Fitting a nanobody to a thioredoxin-like protein

This site on a thioredoxin-like protein from Bacillales poses a problem of mixed chemistry. A helix, neighbouring strands and loops place methionine and aromatic side chains among amides, charged groups and exposed backbone. A binder has to cover the oily parts without leaving buried polar groups short of hydrogen-bond partners.

Target sequence: MKPIRYMLLGFLAIIIFSGCSKSSKEFIEELKPQHSNYKLHLFYTDGSTPYNEMNEVQVFINSSPVFKDNITEMNGHDYSERLNKKLKKLGITTYPMYVLMNKDGVVYKSPYLSEMKSLIKQELKLN

Starting nanobody: QVQLQESGGGLVQPGGSLRLSCAASGTILSEHVTGWYRQAPGKERELVASIFPQNFIFYAESVEGRFTISRDNVKNTLYLQMNSLKPEDTAMYYCRDETRNSWGQGTQVTVSS

Folding the sequences together gives this model.
């Protein structure tokens, strides 16, 4: 027998890989950009509208033509138990969560807007 | 002066669809945070969906997956496509320019068999 730790990690790795089930793959497809190189998602907490966070993102995107040209699809998402279950399968358990998508899937995720701004600059090679 | 005119409301059966329109003048919707609100009898007015100038979109949990907000910048018109309507969607629906704090007069949506 492999050590219980290795067997549990192996099983967890299989579960994580199998956690990219048909429903998780369908959810990822729903989050991908349709008409843009990138799509930004904000998954927000229960009970409030994330207008301040959405406005800060908009200010950031407007700060450069490179951002505006590459990130033209952006969605904020209200909390729901159904959405939370789907997000948990993608390893998203902290709110708020910013998620950057391209046509291949998740590029970056971060609960911190300042970190997401830096990652977007790095992704688009803008220093 | 800002003018927002809603249309497209009506009576529809459960599971049906409606498309609301909000024609704007005296403001440029594509430069503002705009959205749809609704008020059911005896309830407070609540946000349904909003759209920011860069098409950053937010939906209330109760409508996500069923409703779609969009904006035609050439026609200066805001839309709400409402699918899979339920009796609990019955309300007066209002267009709002959040930036100007301006409201339309409302259009009634009634979902009843």
């Amino acid at each position: 027998m492999k050590p219980i730790r290795y067997m549990l990690l192996g099983f967890l790795a299989i579960i994580i890989f199998s956690g990219c089930s048909k429903s998780s793959k369908e959810f990822i497809e729903e989050l991908k950009p349709q008409h843009s190189n990138y799509k930004l998602h904000l998954f927000y907490t229960d009970g409030s509208t994330p207008y301040n966070e959405m406005n800060e993102v908009q200010v950031f995107i407007n700060s450069s033509p490179v951002f505006k040209d590459n990130i033209t699809e952006m969605n904020g998402h209200d909390y729901s138990e159904r959405l939370n279950k789907k997000l948990k399968k993608l390893g998203i358990t902290t709110y708020p969560m910013y998620v950057l998508m391209n046509k291949d899937g998740v590029v970056y995720k971060s609960p911190y807007l300042s970190e997401m701004k830096s990652l977007i600059k790095q992704e688009l090679k803008l220093n | 002066q800002v003018q927002l005119q809603e249309s497209g409301g009506g009576l529809v059966q459960p599971g049906g669809s409606l498309r609301l329109s909000c024609a704007a003048s005296g403001t440029i919707l594509s430069e503002h945070v705009t959205g749809w609100y609704r008020q059911a009898p005896g309830k407070e007015r609540e946000l349904v969906a909003s759209i920011f100038p860069q098409n950053f979109i937010f939906y209330a949990e109760s409508v996500e997956g069923r409703f779609t907000i969009s904006r035609d910048n050439v026609k200066n018109t805001l839309y709400l496509q409402m699918n899979s309507l339920k009796p609990e969607d019955t309300a007066m629906y209002y267009c709002r320019d959040e930036t100007r704090n301006s409201w339309g007069q409302g259009t009634q949506v009634t979902v009843s068999s």

All structures and changes in binding here are a computer model's predictions, and none is measured. Numbering runs sequentially along each chain, with no antibody scheme applied.

At the start, the binder's CDR2 loop makes most of the contact. Its F52 and F56 lie against the target's helix around M54, while its I57 pairs backbone to backbone with the target's strand at M74 and G76. Every substitution is in the binder, and each candidate is compared with the parent, the best design so far.

1. What does F52K+F56S do to the starting design? Prediction: binding weakens greatly. In the parent, binder F52 covers target Y51, M54, N55 and Q58, and binder F56 covers target M54, V57, M74 and N75. The candidate has no reliable pose. Trading both CDR2 rings for a charge and a small hydroxyl probably removes too much nonpolar cover. The parent stays.

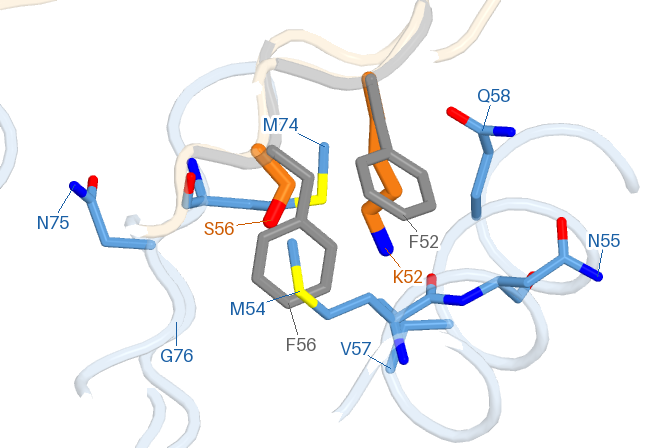
F52K+F56S laid onto the parent's pose near target M54, Q58 and M74, with old side chains gray, new ones orange and target residues blue. Here and below, any dashes link polar atoms that lie close in one sampled model; the discussion ignores those that don't recur across predictions.

2. How does H32S+Q54L compare? Prediction: the pair strengthens binding by a large margin. Binder position 32, in CDR1, makes no lasting contact before or after. In CDR2, binder Q54 touches target Q58 and M74 and hydrogen-bonds to N62. Leucine instead rests on target Q58, I61 and N62, keeping the backbone bond to Q58, and the binder's framework Y37 gains a hydrogen bond to target Y51. Nonpolar packing along the helix may be worth more than the lost amide bond, though H32S could also contribute. This candidate becomes the parent.

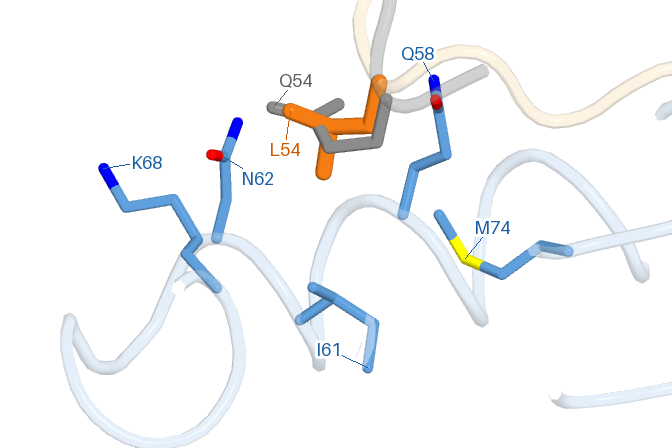
Q54L beside target Q58, I61 and N62.

3. What follows from L54K+F56V? Prediction: much weaker binding. The model cannot place this candidate with confidence. Lysine puts a charge where binder L54 meets target I61, and valine probably lacks the reach of binder F56 across target M54, V57 and M74. Neither substitution is kept.

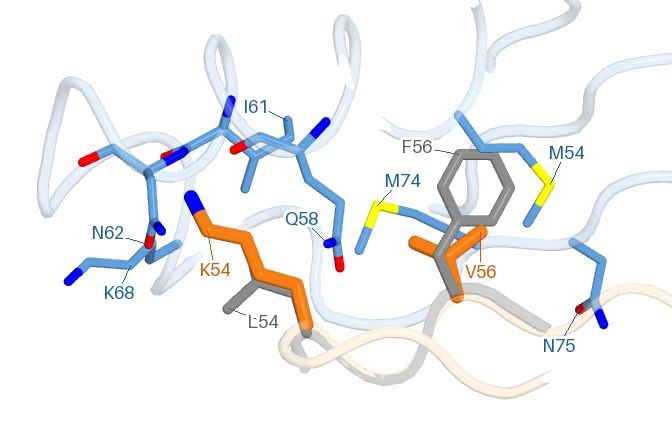
L54K+F56V laid onto the parent's pose near target M54, I61 and M74.

4. What is the effect of F52Y+I57R? Prediction: the substitutions weaken binding. Binder Y52 touches the same target residues as phenylalanine, Y51, M54, N55 and Q58, and binder R57 retains the backbone pairing with target M74 and G76. These unchanged contacts do not explain the loss. The parent stands.

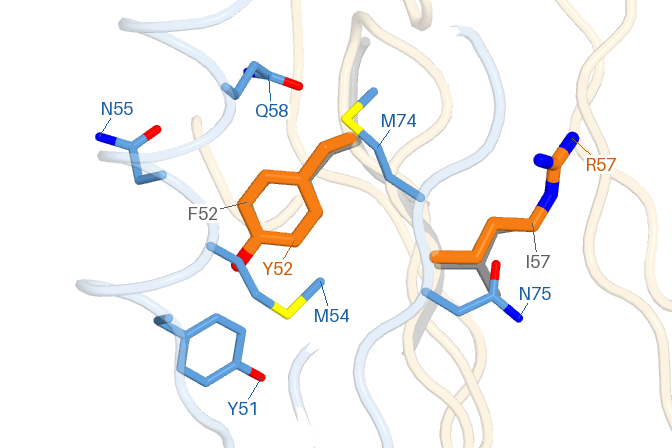
F52Y+I57R with target Y51, M54, Q58 and M74.

5. How does V33L+F58H fare? Prediction: binding weakens sharply. Binder position 33, in CDR1, touches target Y51 with either side chain. In CDR2, binder F58 spans target T49, P50, M54, G76, H77 and D78. Histidine forms hydrogen bonds to target Y44 and D78 but leaves P50, M54, G76 and H77. The binder's framework also loses contacts, including the bond from Y37 to target Y51. The new polar bonds apparently fail to repay the lost packing, and the pair is dropped.

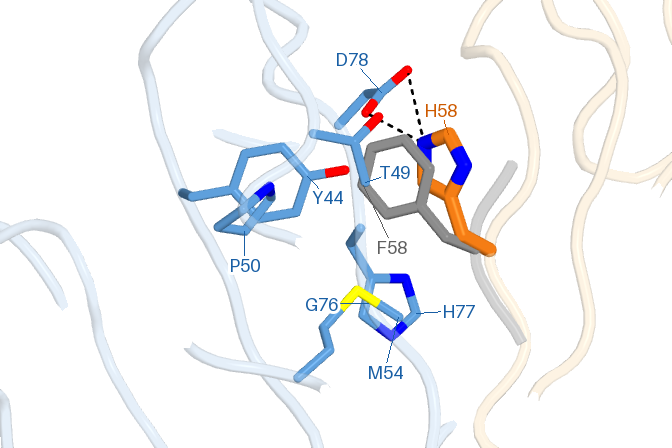
F58H among target Y44, P50, M54 and D78.

6. What happens with P53L+F58Y? Prediction: a large weakening of binding. No dependable pose emerges. Binder P53 only grazes target Q58, but its rigid ring may help shape CDR2. Tyrosine adds a hydroxyl to binder position 58, which may have little room between target P50 and the strand. Either could be responsible, and the parent is retained.

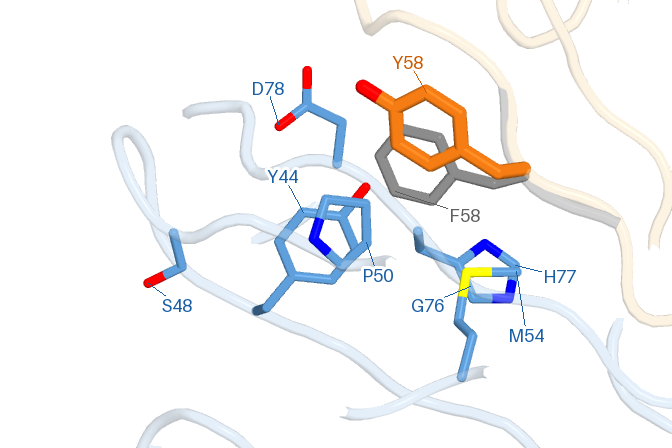
F58Y near target Y44, P50, G76 and D78.

7. What does L54N+R100K change? Prediction: the candidate binds far more weakly. Its placement on the target is uncertain. Binder R100, in CDR3, has no persistent contact in the parent, so suspicion falls on replacing the leucine beside target I61 with a polar amide. An indirect effect through CDR3 remains possible. The parent is unchanged.

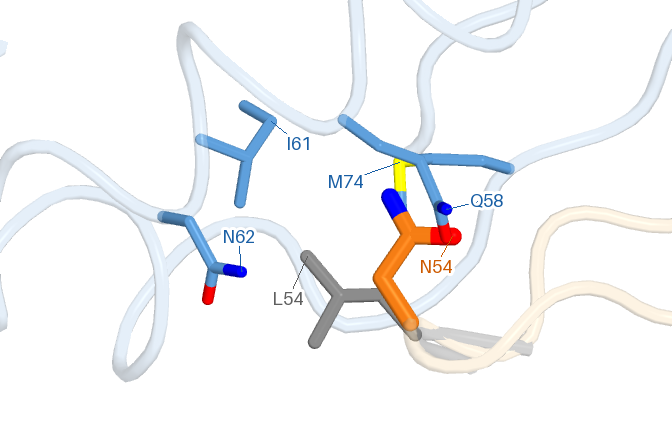
L54N laid onto the parent's pose beside target Q58, I61 and N62.

8. Where does L54G+F56M leave the design? Prediction: binding is greatly weakened, and the model finds no trustworthy pose. Glycine removes the binder side chain that lies on target Q58, I61 and N62. Methionine keeps binder position 56 nonpolar, but its flexible chain may cover target M54 and M74 less well than a flat ring. Both are discarded.

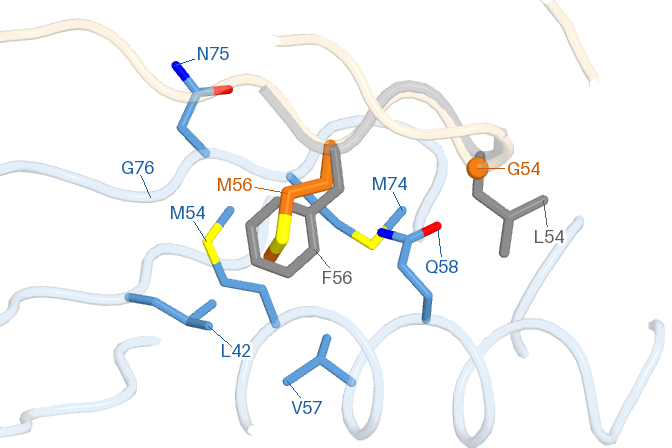
L54G+F56M near target M54, V57, Q58 and M74.

9. How does the target receive F52Y+L54F? Prediction: the pair weakens binding substantially. No pose is reliable enough to show new contacts. Both binder positions face the target's helix around Q58, where added bulk may be hard to fit. Candidate 4 shows that Y52 can be accommodated, which points tentatively to the ring at binder position 54. The parent stays.

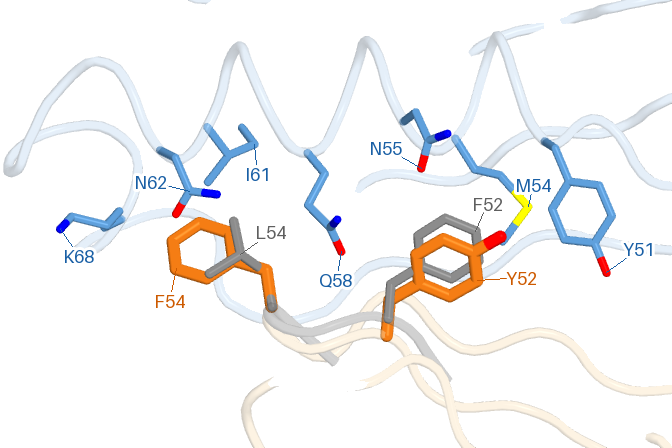
F52Y+L54F along target Y51, N55, Q58 and I61.

10. What comes of L54N+I57K? Prediction: a steep fall in binding strength. Binder N54 keeps the backbone bond to target Q58 but leaves I61 and N62 for M74, resembling the original glutamine. Binder K57 preserves the strand pairing, while binder V33 and Y37 both lose target Y51. This again suggests that leucine's packing on the helix matters, although lysine may share the blame. Neither is carried forward.

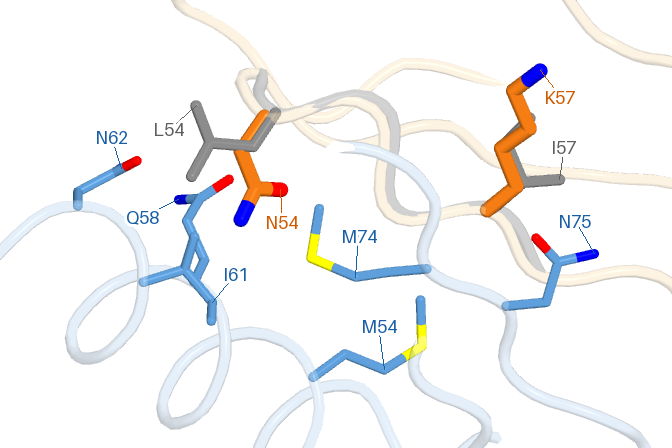
L54N+I57K with target Q58, I61, N62 and M74.

11. What does F52N+F58V do? Prediction: it strengthens binding. Binder N52 gives up the ring's contacts with target Y51, N55 and Q58, but stays on M54 and hydrogen-bonds to its backbone. Binder V58 keeps target P50, M54 and G76 and gains Y44, leaving T49, H77 and D78. Nearby, binder V33 reaches target M54, binder Y37 switches its hydrogen bond from target Y51 to T49, and binder L47 moves from target T49 to S48. Binder L54 loses its backbone bond to target Q58. The smaller side chains seem to let the nanobody settle into a better fit, though their separate effects are unknown. This is the new parent.

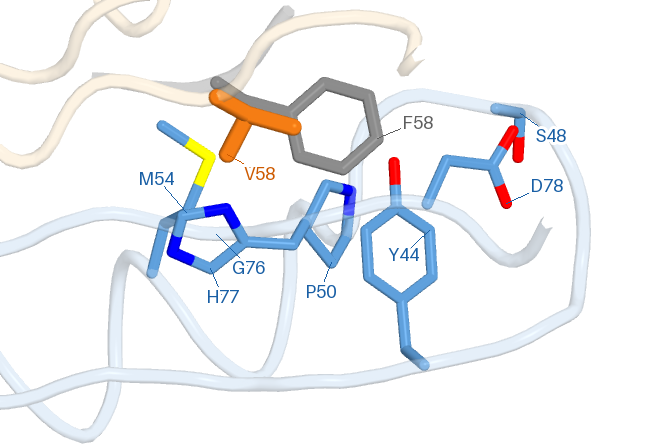
F58V among target Y44, P50, M54 and G76.

12. How does I57L+T99D compare with this parent? Prediction: binding strengthens. Binder L57 makes the same backbone bonds as isoleucine, to target M74, N75 and G76. In CDR3, binder T99 only brushes target Y51, whereas aspartate packs against it and forms a hydrogen bond. A carboxylate is a good acceptor for a tyrosine hydroxyl, making this the likelier source of the gain, though it is not tested alone. Both substitutions pass into the parent.

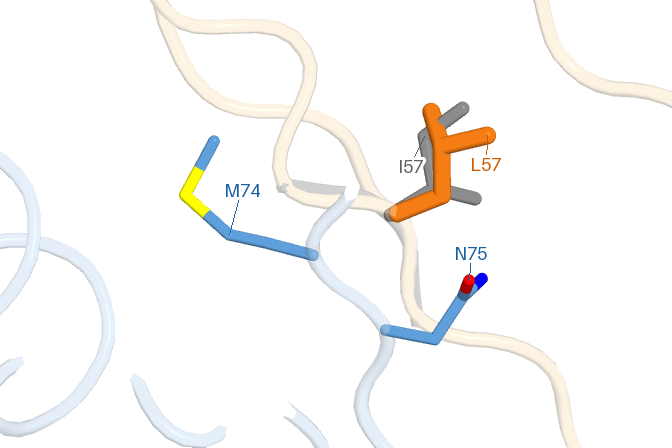
I57L beside target M74 and N75.

13. What results from V58F+E98N? Prediction: binding weakens markedly, and the pose becomes uncertain. In the parent, binder E98 in CDR3 hydrogen-bonds to target T49 and lies against T49 and Y51. The shorter, neutral asparagine may not reach them, while the restored ring at binder position 58 may crowd the rearranged interface near target Y44 and P50. The parent holds.

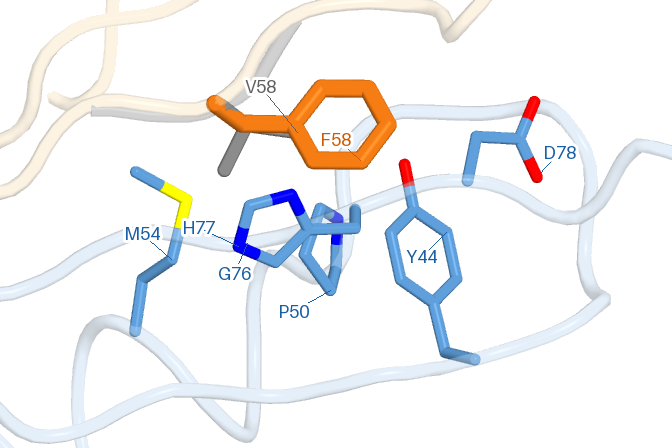
V58F laid onto the parent's pose near target Y44, P50 and G76.

14. What is the effect of L54I+F56W? Prediction: considerably weaker binding. Binder I54 keeps target Q58 and I61 but trades N62 for V57 and M74. Binder W56 touches the same target residues as phenylalanine: L42, M54, V57, M74 and N75. Binder E98 gains a hydrogen bond to target Y51, but binder V33, Y37 and L47 lose target M54, T49 and S48, respectively. Altered branching and a larger ring may shift the whole nanobody, so matching nonpolar character seems insufficient. The pair is set aside.

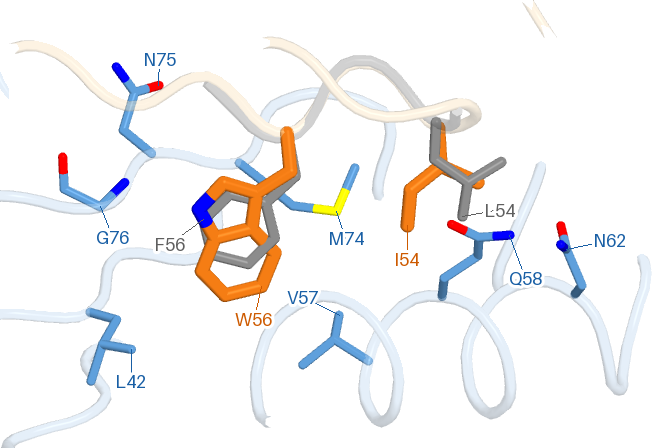
L54I+F56W near target L42, V57, Q58 and M74.

15. What happens with V58F+D99T, which restores the starting residues at both positions? Prediction: the pair weakens binding greatly. Binder F58 regains target T49, H77 and D78 but loses M54. Binder T99 hydrogen-bonds to target Y51 without packing on it. Binder V33 also loses target M54, binder Y37 its bond to target T49, and binder L54 its contact with target N62. The ring's broader footprint may come at the expense of the surrounding fit. The parent is kept.

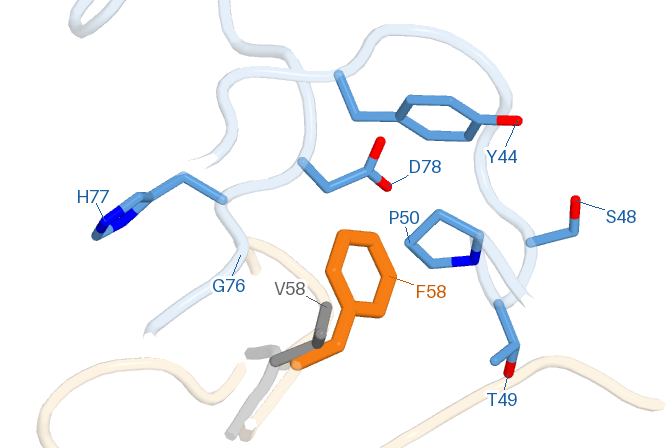
V58F among target Y44, T49, P50, H77 and D78.

16. How does V58W+D99V fare? Prediction: binding is far weaker. The model does not settle on a credible pose. Tryptophan is probably too large for the space binder V58 occupies among target Y44, P50, M54 and G76, and valine at binder position 99 cannot make aspartate's side-chain bond to target Y51. Neither is adopted.

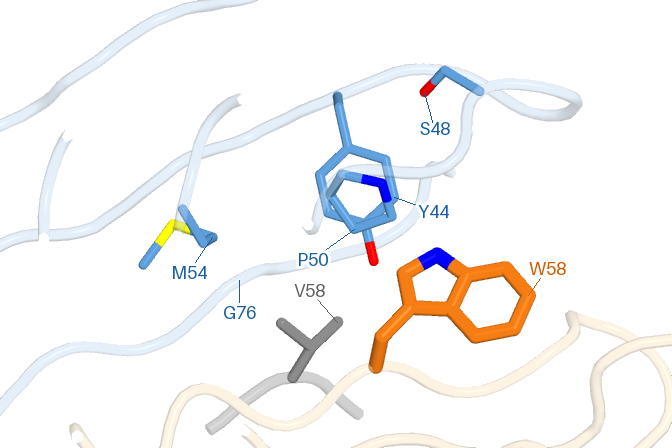
V58W near target Y44, P50, M54 and G76.

17. What follows from S50D+F56G? Prediction: the substitutions weaken binding severely, again without a reliable pose. Binder S50, in CDR2, sits against target T49, where aspartate could bury a charge. Glycine removes the binder ring covering target L42, M54, V57 and M74, probably leaving a gap. The parent stays.

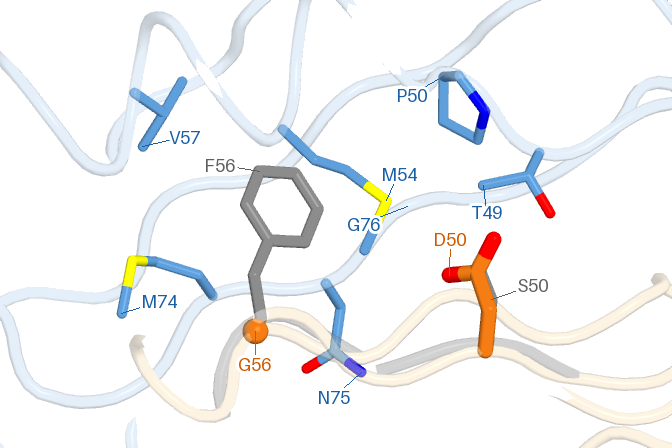
S50D+F56G laid onto the parent's pose near target T49, M54, V57 and M74.

The best design is candidate 12, carrying H32S+F52N+Q54L+I57L+F58V+T99D. It is predicted to bind much more strongly than the start, and its interface is modelled with confidence.

Final nanobody: QVQLQESGGGLVQPGGSLRLSCAASGTILSESVTGWYRQAPGKERELVASINPLNFLVYAESVEGRFTISRDNVKNTLYLQMNSLKPEDTAMYYCRDEDRNSWGQGTQVTVSS

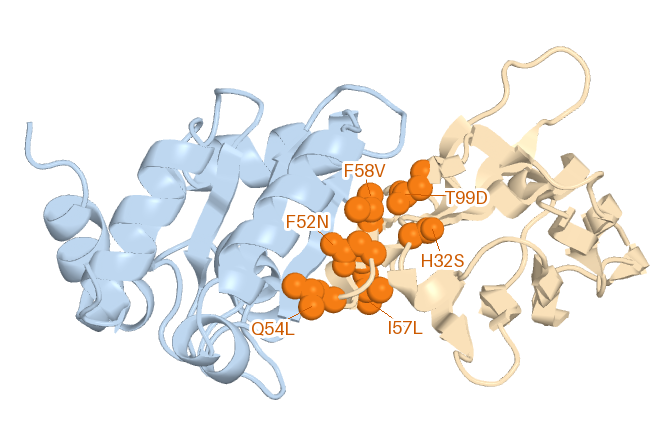
The whole final complex, with the target pale blue, the binder pale orange and side chains that differ from the start as orange spheres.

What does this target want from a binder? Because the substitutions come in pairs, the preference at any single position is an inference. The predictions favor a closely fitted CDR2, with phenylalanine at binder position 56 over target L42, M54, V57 and M74, and leucine at binder position 54 against target Q58, I61 and N62. Binder position 57 pairs with the target's strand through its backbone, and the favored designs carry leucine or isoleucine there. A small nonpolar valine at binder position 58 works together with an asparagine at 52 that bonds to the backbone of target M54.

Around this core, the predictions favor hydrogen-bonding side chains: binder Y37 and E98 to target T49, and binder D99 to target Y51. The binder's framework E61 adds a salt bridge to target R82. They disfavor designs that replace binder F56 or L54, even with other nonpolar residues, put a positive charge at binder positions 52, 54 or 57, or place a ring at binder position 58 once N52 is present.